Nanobody substitutions against a Kribbella recombinase family protein

The site on this Kribbella recombinase family protein posed a mixed chemical problem. Nonpolar helical side chains lay beside exposed backbone groups and charges of both signs, so a binder had to cover a greasy surface without leaving its polar neighbours unpaired. Every structure and every effect on binding described here came from computation, and none was measured.

Target sequence: MTGKAPAVAYVNANLLITESEVTRVRESMARFADEWGYDLDRVHVEDRTSGRSAFNAMVTQLTAEDITTVLVPSLHHFAGIGHPVEVKNHLQLLTAGRVIPTGTT

Starting nanobody: QVQLQESGGGLVQAGGSLRLSCAASGRTSGIYTMGWFRQAPGKEREFVAAIRLRRGTTNYADSVKGRFTISRDNAKNTVYLQMNSLKPEDTAVYYCAAVDMPSPTHYETYWGQGTQVTVSS

Structure prediction before any mutation:
């Protein structure tokens, strides 16, 4: 009996103006995951005090738990890590899986 | 440092098959995954397929599922991409890639120089 495929999410909160925007993005990603059949295990949120520690924690989770799907509101959320397309390509290679922009801001 | 050497590209008619190879050499013990990307003129480099070396888990871009198969020969540090039922839109430079990841916070991606695949109609 297969359930929903496991996924994690990454959000760069530095791109969002208010805490209510962060909450709405998290909720929208949860709805996207439910609608598309993903079991969204965790949303890793980067803020101005974390540097890239949330991204690193996400990578640790992906490799330790063999998760192959990363949700992100848009690729621009990777801009604090590196060039967005290159970060996407790295994650897809790393996981043997997919980075999926959900279309939220 | 890891070096990647691709081979097997060429010109083939639509509906045909090619098999690409990528041999890894150098410090290969930390390689976590290997895979293939492709880039057509004027387009961004796109994911094609990857394989997790320890577990053998594979994944494919939707556009190639059912036609392409990635595999690995662990003894040779080599991955293969069997490409069947080729279409003109598969025309691209194909790049081998590897993630060397001794730890989750210390990783490096290595790329081959690319091999041209041209599918004529």
């Amino acid at each position: 009996m297969t359930g929903k495929a496991p996924a994690v999410a990454y959000v760069n909160a530095n791109l969002l103006i208010t805490e209510s925007e962060v909450t709405r993005v998290r909720e929208s990603m949860a709805r996207f995951a439910d609608e598309w059949g993903y079991d969204l295990d965790r949303v890793h949120v980067e803020d101005r005090t974390s540097g890239r520690s949330a991204f690193n924690a996400m990578v640790t989770q992906l490799t330790a738990e063999d998760i192959t799907t990363v949700l992100v509101p848009s690729l621009h959320h990777f801009a604090g890590i590196g060039h967005p397309v290159e970060v996407k390509n790295h994650l897809q290679l790393l996981t043997a899986g997919r980075v999926i922009p959900t279309g939220t801001t | 440092q890891v070096q990647l050497q691709e081979s097997g590209g060429g010109l083939v008619q639509a509906g045909g098959s090619l098999r690409l190879s990528c041999a890894a050499s150098g410090r290969t013990s930390g390689i976590y995954t290997m895979g293939w990307f492709r880039q057509a003129p004027g387009k961004e480099r796109e994911f094609v397929a990857a394989i997790r070396l320890r577990r053998g888990t594979t994944n494919y871009a939707d556009s190639v599922k059912g036609r392409f198969t990635i595999s690995r020969d662990n003894a040779k540090n080599t991955v293969y991409l069997q490409m069947n039922s080729l279409k003109p839109e598969d025309t691209a430079v194909y790049y081998c890639a590897a993630v060397d990841m001794p730890s989750p916070t210390h990783y490096e991606t290595y790329w081959g120089q690319g091999t041209q695949v041209t599918v004529s109609s």

Numbering ran sequentially along each chain and followed no antibody scheme. Each variant was made from the current lead, initially the starting nanobody, and compared with it. Throughout, substituted residues belong to the nanobody and the residues they touch belong to the target.

The first variant was T33S/N59Q. Thr33 in CDR1 had hydrogen-bonded to the Leu93 backbone and rested against Leu94, while Asn59 in CDR2 lay on Ala96 and Gly97. Predicted binding was stronger, and both substitutions were kept. Ser33 held the hydrogen bond without the Leu94 packing, and the longer Gln59 also reached Arg98. That reach may have helped, though the two effects could not be separated.

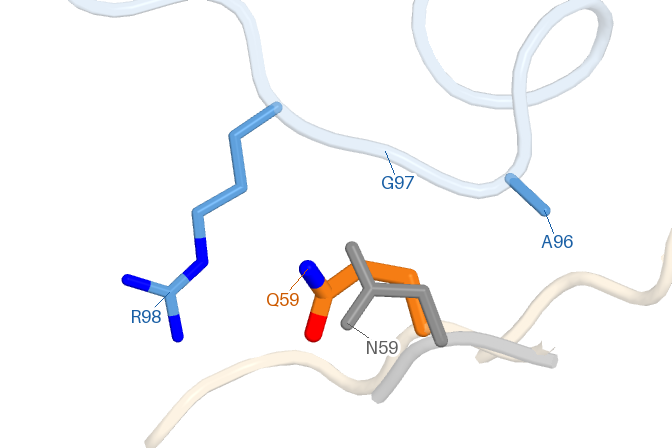
N59Q beside target Ala96, Gly97 and Arg98, with the old side chain gray, the new one orange and target residues blue. In every panel, a dashed line is a polar contact in that particular model; the discussion ignores those that don't recur across predictions.

I31L/A97P changed Ile31 in CDR1, which had no lasting contact, and Ala97 in CDR3, which sat against Leu93. Predicted affinity rose, making this the current lead. Leu31 stayed off the target, Pro97 still met Leu93, and the binder's Thr109 lost a hydrogen bond to target His90. The contacts did not explain the gain, although proline may have stiffened the base of CDR3.

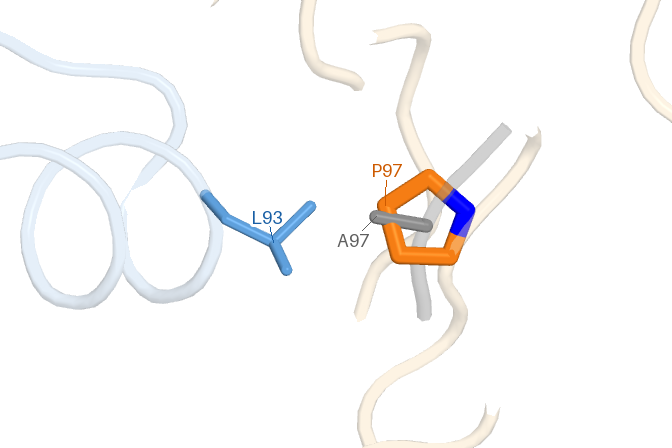
A97P beside target Leu93.

Q59N/H106S shortened the glutamine spanning Ala96, Gly97 and Arg98 and replaced a CDR3 histidine with no regular partner. Predicted binding was essentially unchanged, and the current lead stayed. Asn59 gave up Arg98 but hydrogen-bonded to the Gly97 backbone, perhaps an even trade. Ser106 made no lasting contact.

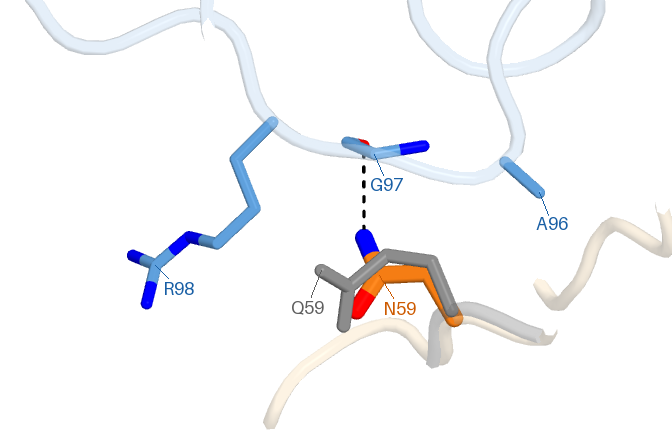
Q59N with target Ala96, Gly97 and Arg98.

A50S/R52Y altered CDR2, where Ala50 touched Leu93 and Ala96, and Arg52 formed a salt bridge with Asp66 while leaning on Thr95. The variant was a far poorer predicted binder. It could not be placed reliably on the target. Tyrosine could not replace arginine's charge, and serine brought a hydroxyl to a nonpolar contact, so either may have been costly.

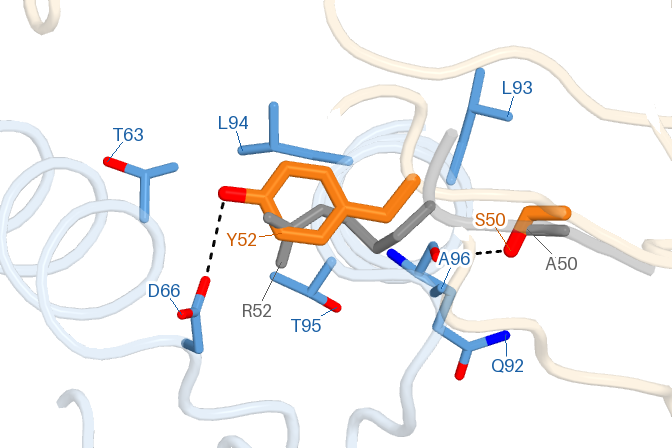
R52Y and A50S near target Asp66, Leu93, Thr95 and Ala96.

Y32L/R52E removed the CDR1 ring lying across Thr63 and Leu94 and reversed the charge facing Asp66. Predicted affinity fell sharply. Leu32 only grazed Leu94, Glu52 only grazed Leu94 and Ala96, and the binder's Ser33 lost a hydrogen bond it had been making to the Leu94 backbone. Repulsion from Asp66 probably compounded the loss of packing.

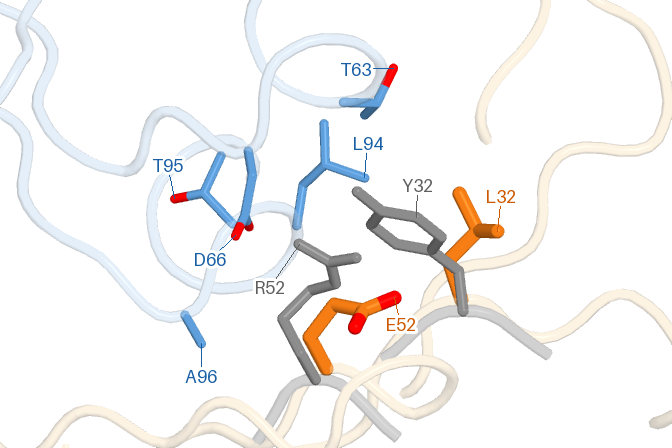
R52E and Y32L with target Thr63, Asp66, Leu94 and Ala96.

Y32L/G35D again took the tyrosine off Thr63 and Leu94, and also replaced Gly35 in CDR1, which just brushed Leu93. The pair was expected to hurt binding badly. No dependable model of the complex emerged. Besides the missing ring, a carboxylate beside the leucine would probably have been hard to accommodate.

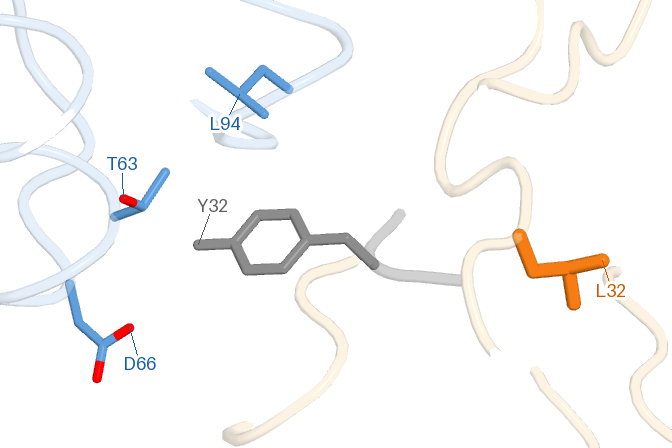
Y32L, overlaid on the earlier design's pose, near target Thr63, Asp66 and Leu94.

In R55W/P97R, the residues replaced were a CDR2 arginine that lay against Asp66 in a salt bridge and the proline touching Leu93. Predicted binding was much weaker, and the orientation became uncertain. The variant removed a charge from beside an acid and added one beside a leucine, both plausible liabilities.

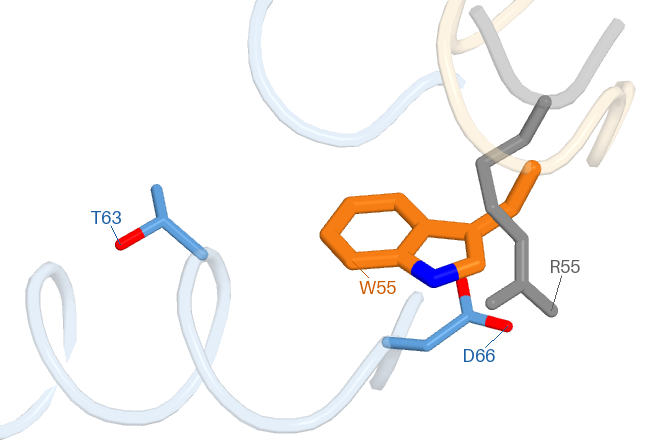
R55W near target Thr63 and Asp66.

P97Y/Y107F changed the proline on Leu93 along with Tyr107 in CDR3, which by then touched Val59 and His90 and hydrogen-bonded to the latter. The variant was predicted to bind far more weakly. Its placement was unresolved, but a tyrosine may have crowded Leu93, and Phe107 lacked a hydroxyl to offer His90.

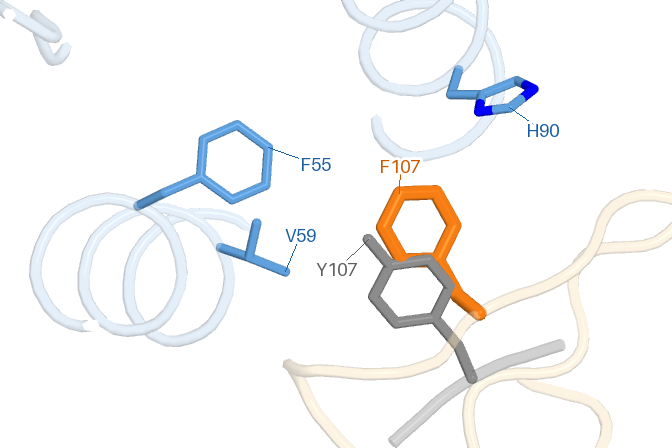
Y107F near target Phe55, Val59 and His90.

P97F/M101N replaced the same proline and the CDR3 methionine resting on Thr63. Predicted affinity dropped steeply, with no credible binding geometry. Phenylalanine matched the nonpolar character of Leu93, so its bulk or the loss of proline's rigidity was the likelier difficulty there. The shorter, polar Asn101 may also have contributed.

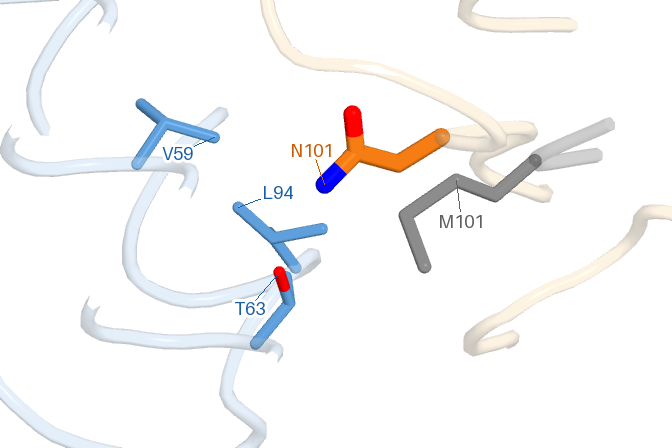
M101N near target Val59, Thr63 and Leu94.

Y32Q/S33D exchanged the ring on Thr63 and Leu94 and the serine bonded to the backbone of Leu93 and Leu94. This was a much poorer predicted binder, and it found no well-defined position. Aspartate normally cannot donate a hydrogen bond, so it probably suited the backbone carbonyls poorly, while glutamine offered little nonpolar surface.

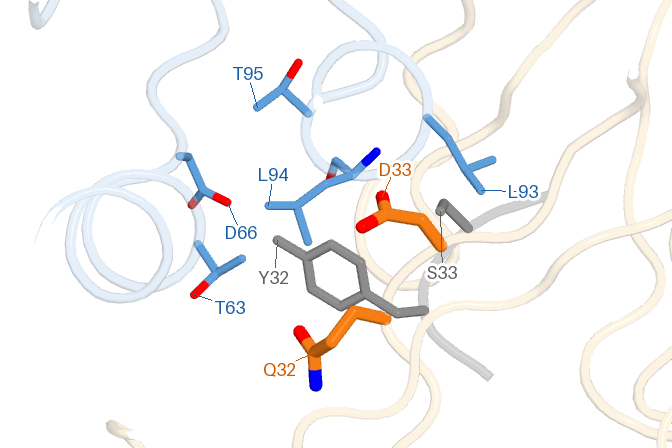
S33D and Y32Q with target Thr63, Leu93 and Leu94.

Y32N/Q59N put asparagine in place of both the tyrosine on Thr63 and Leu94 and the glutamine spanning Ala96 to Arg98. Predicted binding was weaker. Asn32 traded packing for a hydrogen bond to the Leu94 backbone, and Asn59 again bonded to Gly97. The binder's Ser33 lost its bond to target Leu94, and its Phe37 left target Leu93. Because Q59N had appeared in a neutral variant, the missing ring seemed the likelier cause.

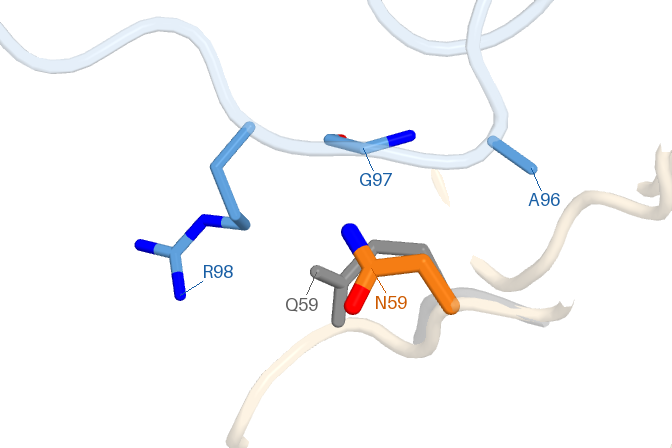
Q59N alongside target Ala96, Gly97 and Arg98.

T57F/H106Y placed aromatic rings at Thr57 in CDR2, which only skimmed Thr68 and Ala96, and at His106, which had no regular partner. The pair was expected to help, and it became the current lead. Phe57 settled against Thr68, while Tyr106 made no lasting contact. Covering more of the target loop was a plausible benefit, though an indirect effect of Tyr106 remained possible.

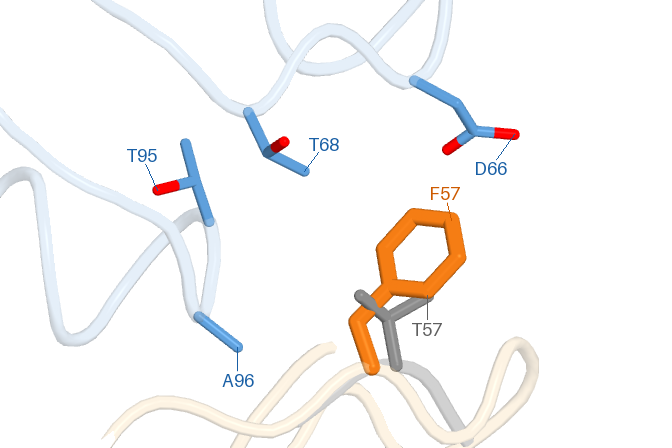
T57F with target Asp66, Thr68, Thr95 and Ala96.

F57Y/P97M added a hydroxyl to the ring on Thr68 and replaced the proline against Leu93. Predicted affinity fell a long way, and the complex could not be modelled with confidence. The result extended the pattern of losses with larger residues at position 97, although the new hydroxyl could also have interfered.

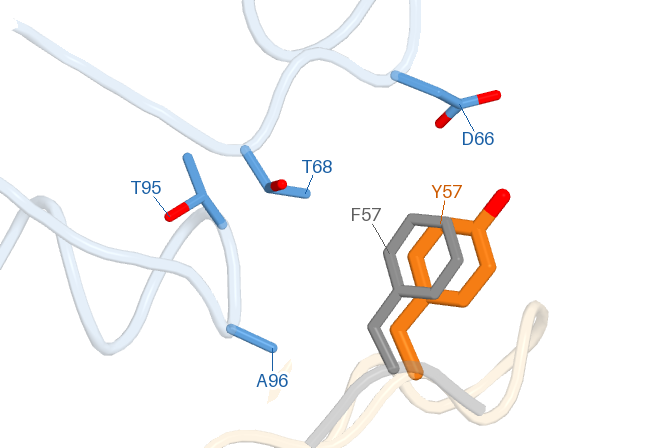
F57Y near target Asp66, Thr68, Thr95 and Ala96.

G35W/R55K changed the glycine brushing Leu93 and the arginine paired with Asp66. Predicted binding was far weaker, leaving no trustworthy arrangement to inspect. Lysine preserved the charge, whereas tryptophan needed much more room than glycine, so crowding near Leu93 was a reasonable guess.

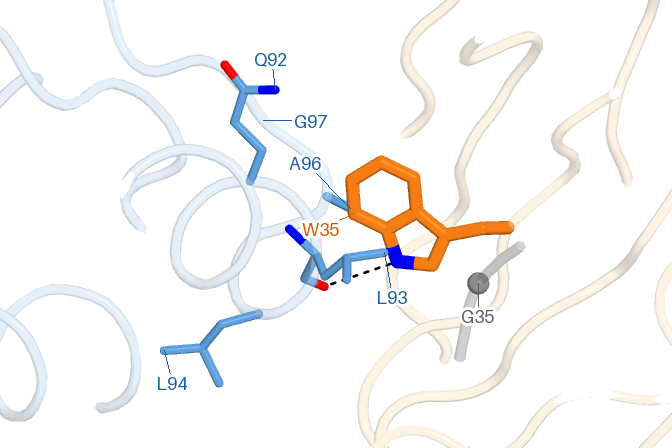
G35W near target Gln92, Leu93, Leu94 and Ala96.

F57I/Y107F replaced the ring on Thr68 and the tyrosine that touched Val59 and bonded to His90. The variant was predicted to bind more weakly. Ile57 left Thr68 and scarcely reached Ala96, while Phe107 kept Val59 but lost His90. Both positions shed contacts, and either could have mattered.

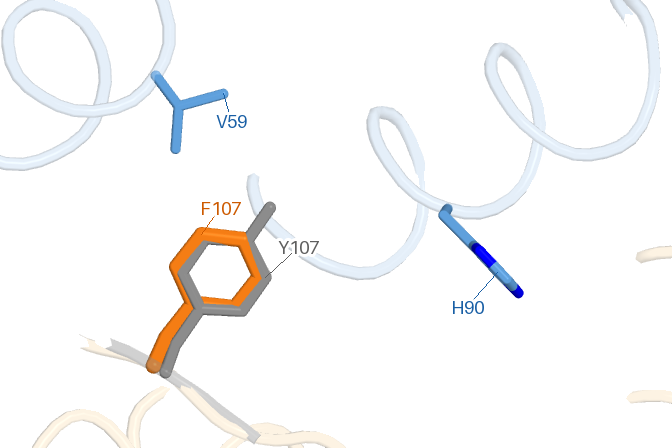
Y107F beside target Val59 and His90.

R55K/P97I altered the arginine bridging to Asp66 and the proline on Leu93. Predicted affinity was much lower. Yet Lys55 kept the packing and salt bridge, and Ile97 still touched Leu93, so the contacts did not account for the drop. Strain from the branched isoleucine or a less favorable lysine geometry remained possible.

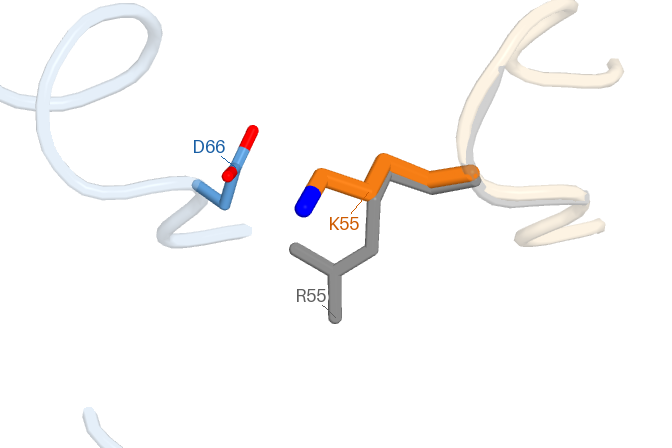
R55K beside target Asp66.

Y32W/Q59T enlarged the ring on Thr63 and Leu94 and shortened the side chain spanning Ala96 to Arg98. The variant was predicted to bind more tightly and became the current lead. Trp32 retained both packing partners and hydrogen-bonded to the Leu94 backbone. Thr59 stayed on Ala96 and Gly97, giving up Arg98 for a bond to the Gly97 backbone. The binder's Phe57 also reached target Asp66, while its Ser33 and Val99 lost touch with target Leu94. Combining packing with backbone hydrogen bonds may have outweighed those losses.

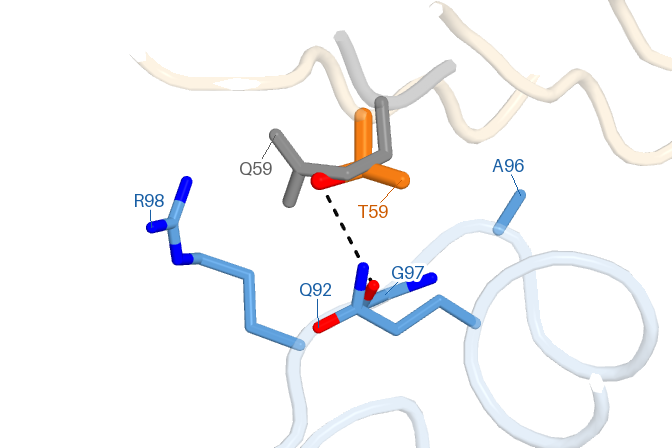
Q59T with target Gln92, Ala96, Gly97 and Arg98.

A50V/T59I added nonpolar bulk at the alanine touching Leu93 and Ala96 and at the threonine bonded to Gly97. Predicted binding weakened greatly. Val50 kept the same partners, and Ile59 touched Ala96, Gly97 and Arg98 without the hydrogen bond. Gln59 had also lacked that bond, so its loss alone seemed insufficient. Crowding at position 50 or a poor fit of isoleucine may have contributed.

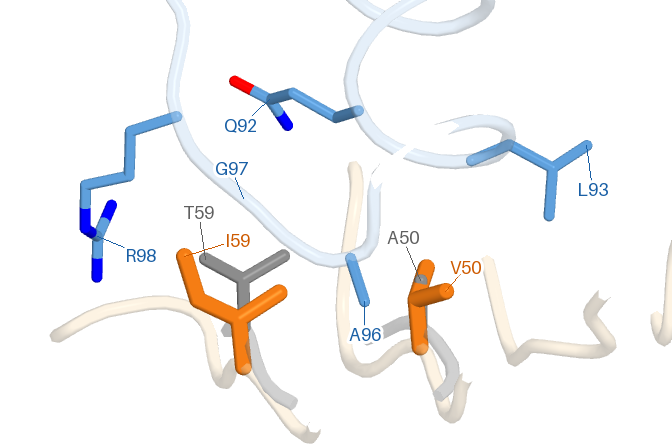
T59I and A50V with target Leu93, Ala96, Gly97 and Arg98.

S33P/F57L replaced the serine bonded to the Leu93 backbone and the ring resting on Asp66 and Thr68. The substitutions were expected to hurt severely, and no clear binding mode was found. Proline could not donate the hydrogen bond and may have distorted CDR1, while leucine probably covered less of the target loop.

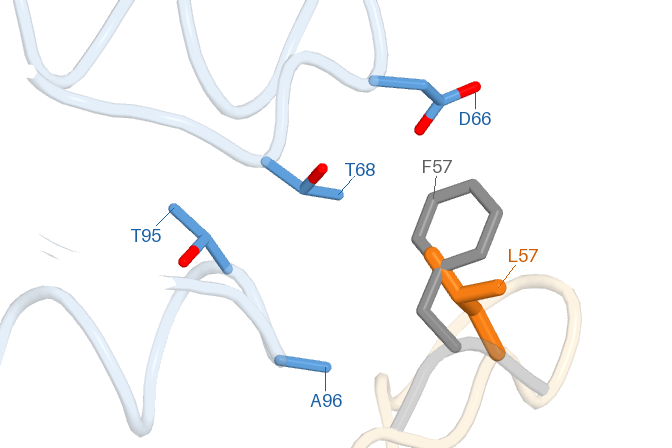
F57L near target Asp66, Thr68, Thr95 and Ala96.

The best design overall was the Y32W/Q59T variant, which differed from the start by I31L/Y32W/T33S/T57F/N59T/A97P/H106Y. It was a far better predicted binder than the starting nanobody, with a confidently modelled interface.

Final nanobody: QVQLQESGGGLVQAGGSLRLSCAASGRTSGLWSMGWFRQAPGKEREFVAAIRLRRGFTTYADSVKGRFTISRDNAKNTVYLQMNSLKPEDTAVYYCPAVDMPSPTYYETYWGQGTQVTVSS

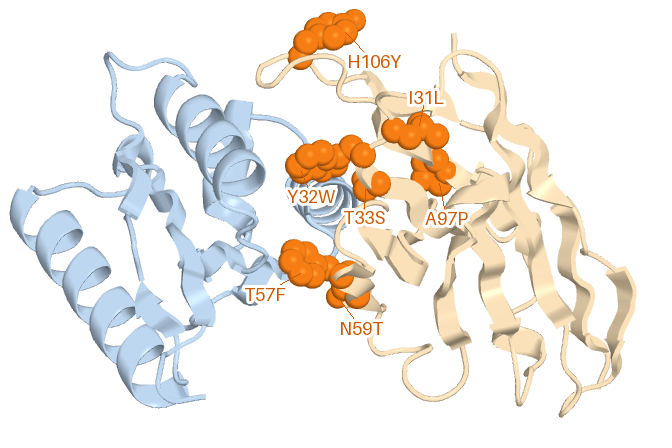
The final complex, with the target pale blue, the binder pale orange and side chains that differ from the start as orange spheres.

The predictions favored a close fit around target Leu93 and Leu94. On the binder, that meant a large aromatic at position 32, a small hydrogen-bond donor at 33, and compact residues at 35, 50 and 97, here glycine, alanine and proline. They also favored Arg52 and Arg55 facing target Asp66, phenylalanine at 57 over target Thr68, and a neutral polar residue at 59 along target Ala96 and Gly97. In the final model, the binder's framework Phe37 and Phe47 covered target Asn89 and Gln92, its Asp62 paired with target Arg98, and its Val99, Met101 and Tyr107 met target Leu93, Thr63 and Val59, respectively.

Since substitutions always came in pairs, each preference remained an inference. The predictions argued against adding bulk or charge beside target Leu93, removing the aromatic rings at binder positions 32 and 57, and replacing either arginine facing target Asp66.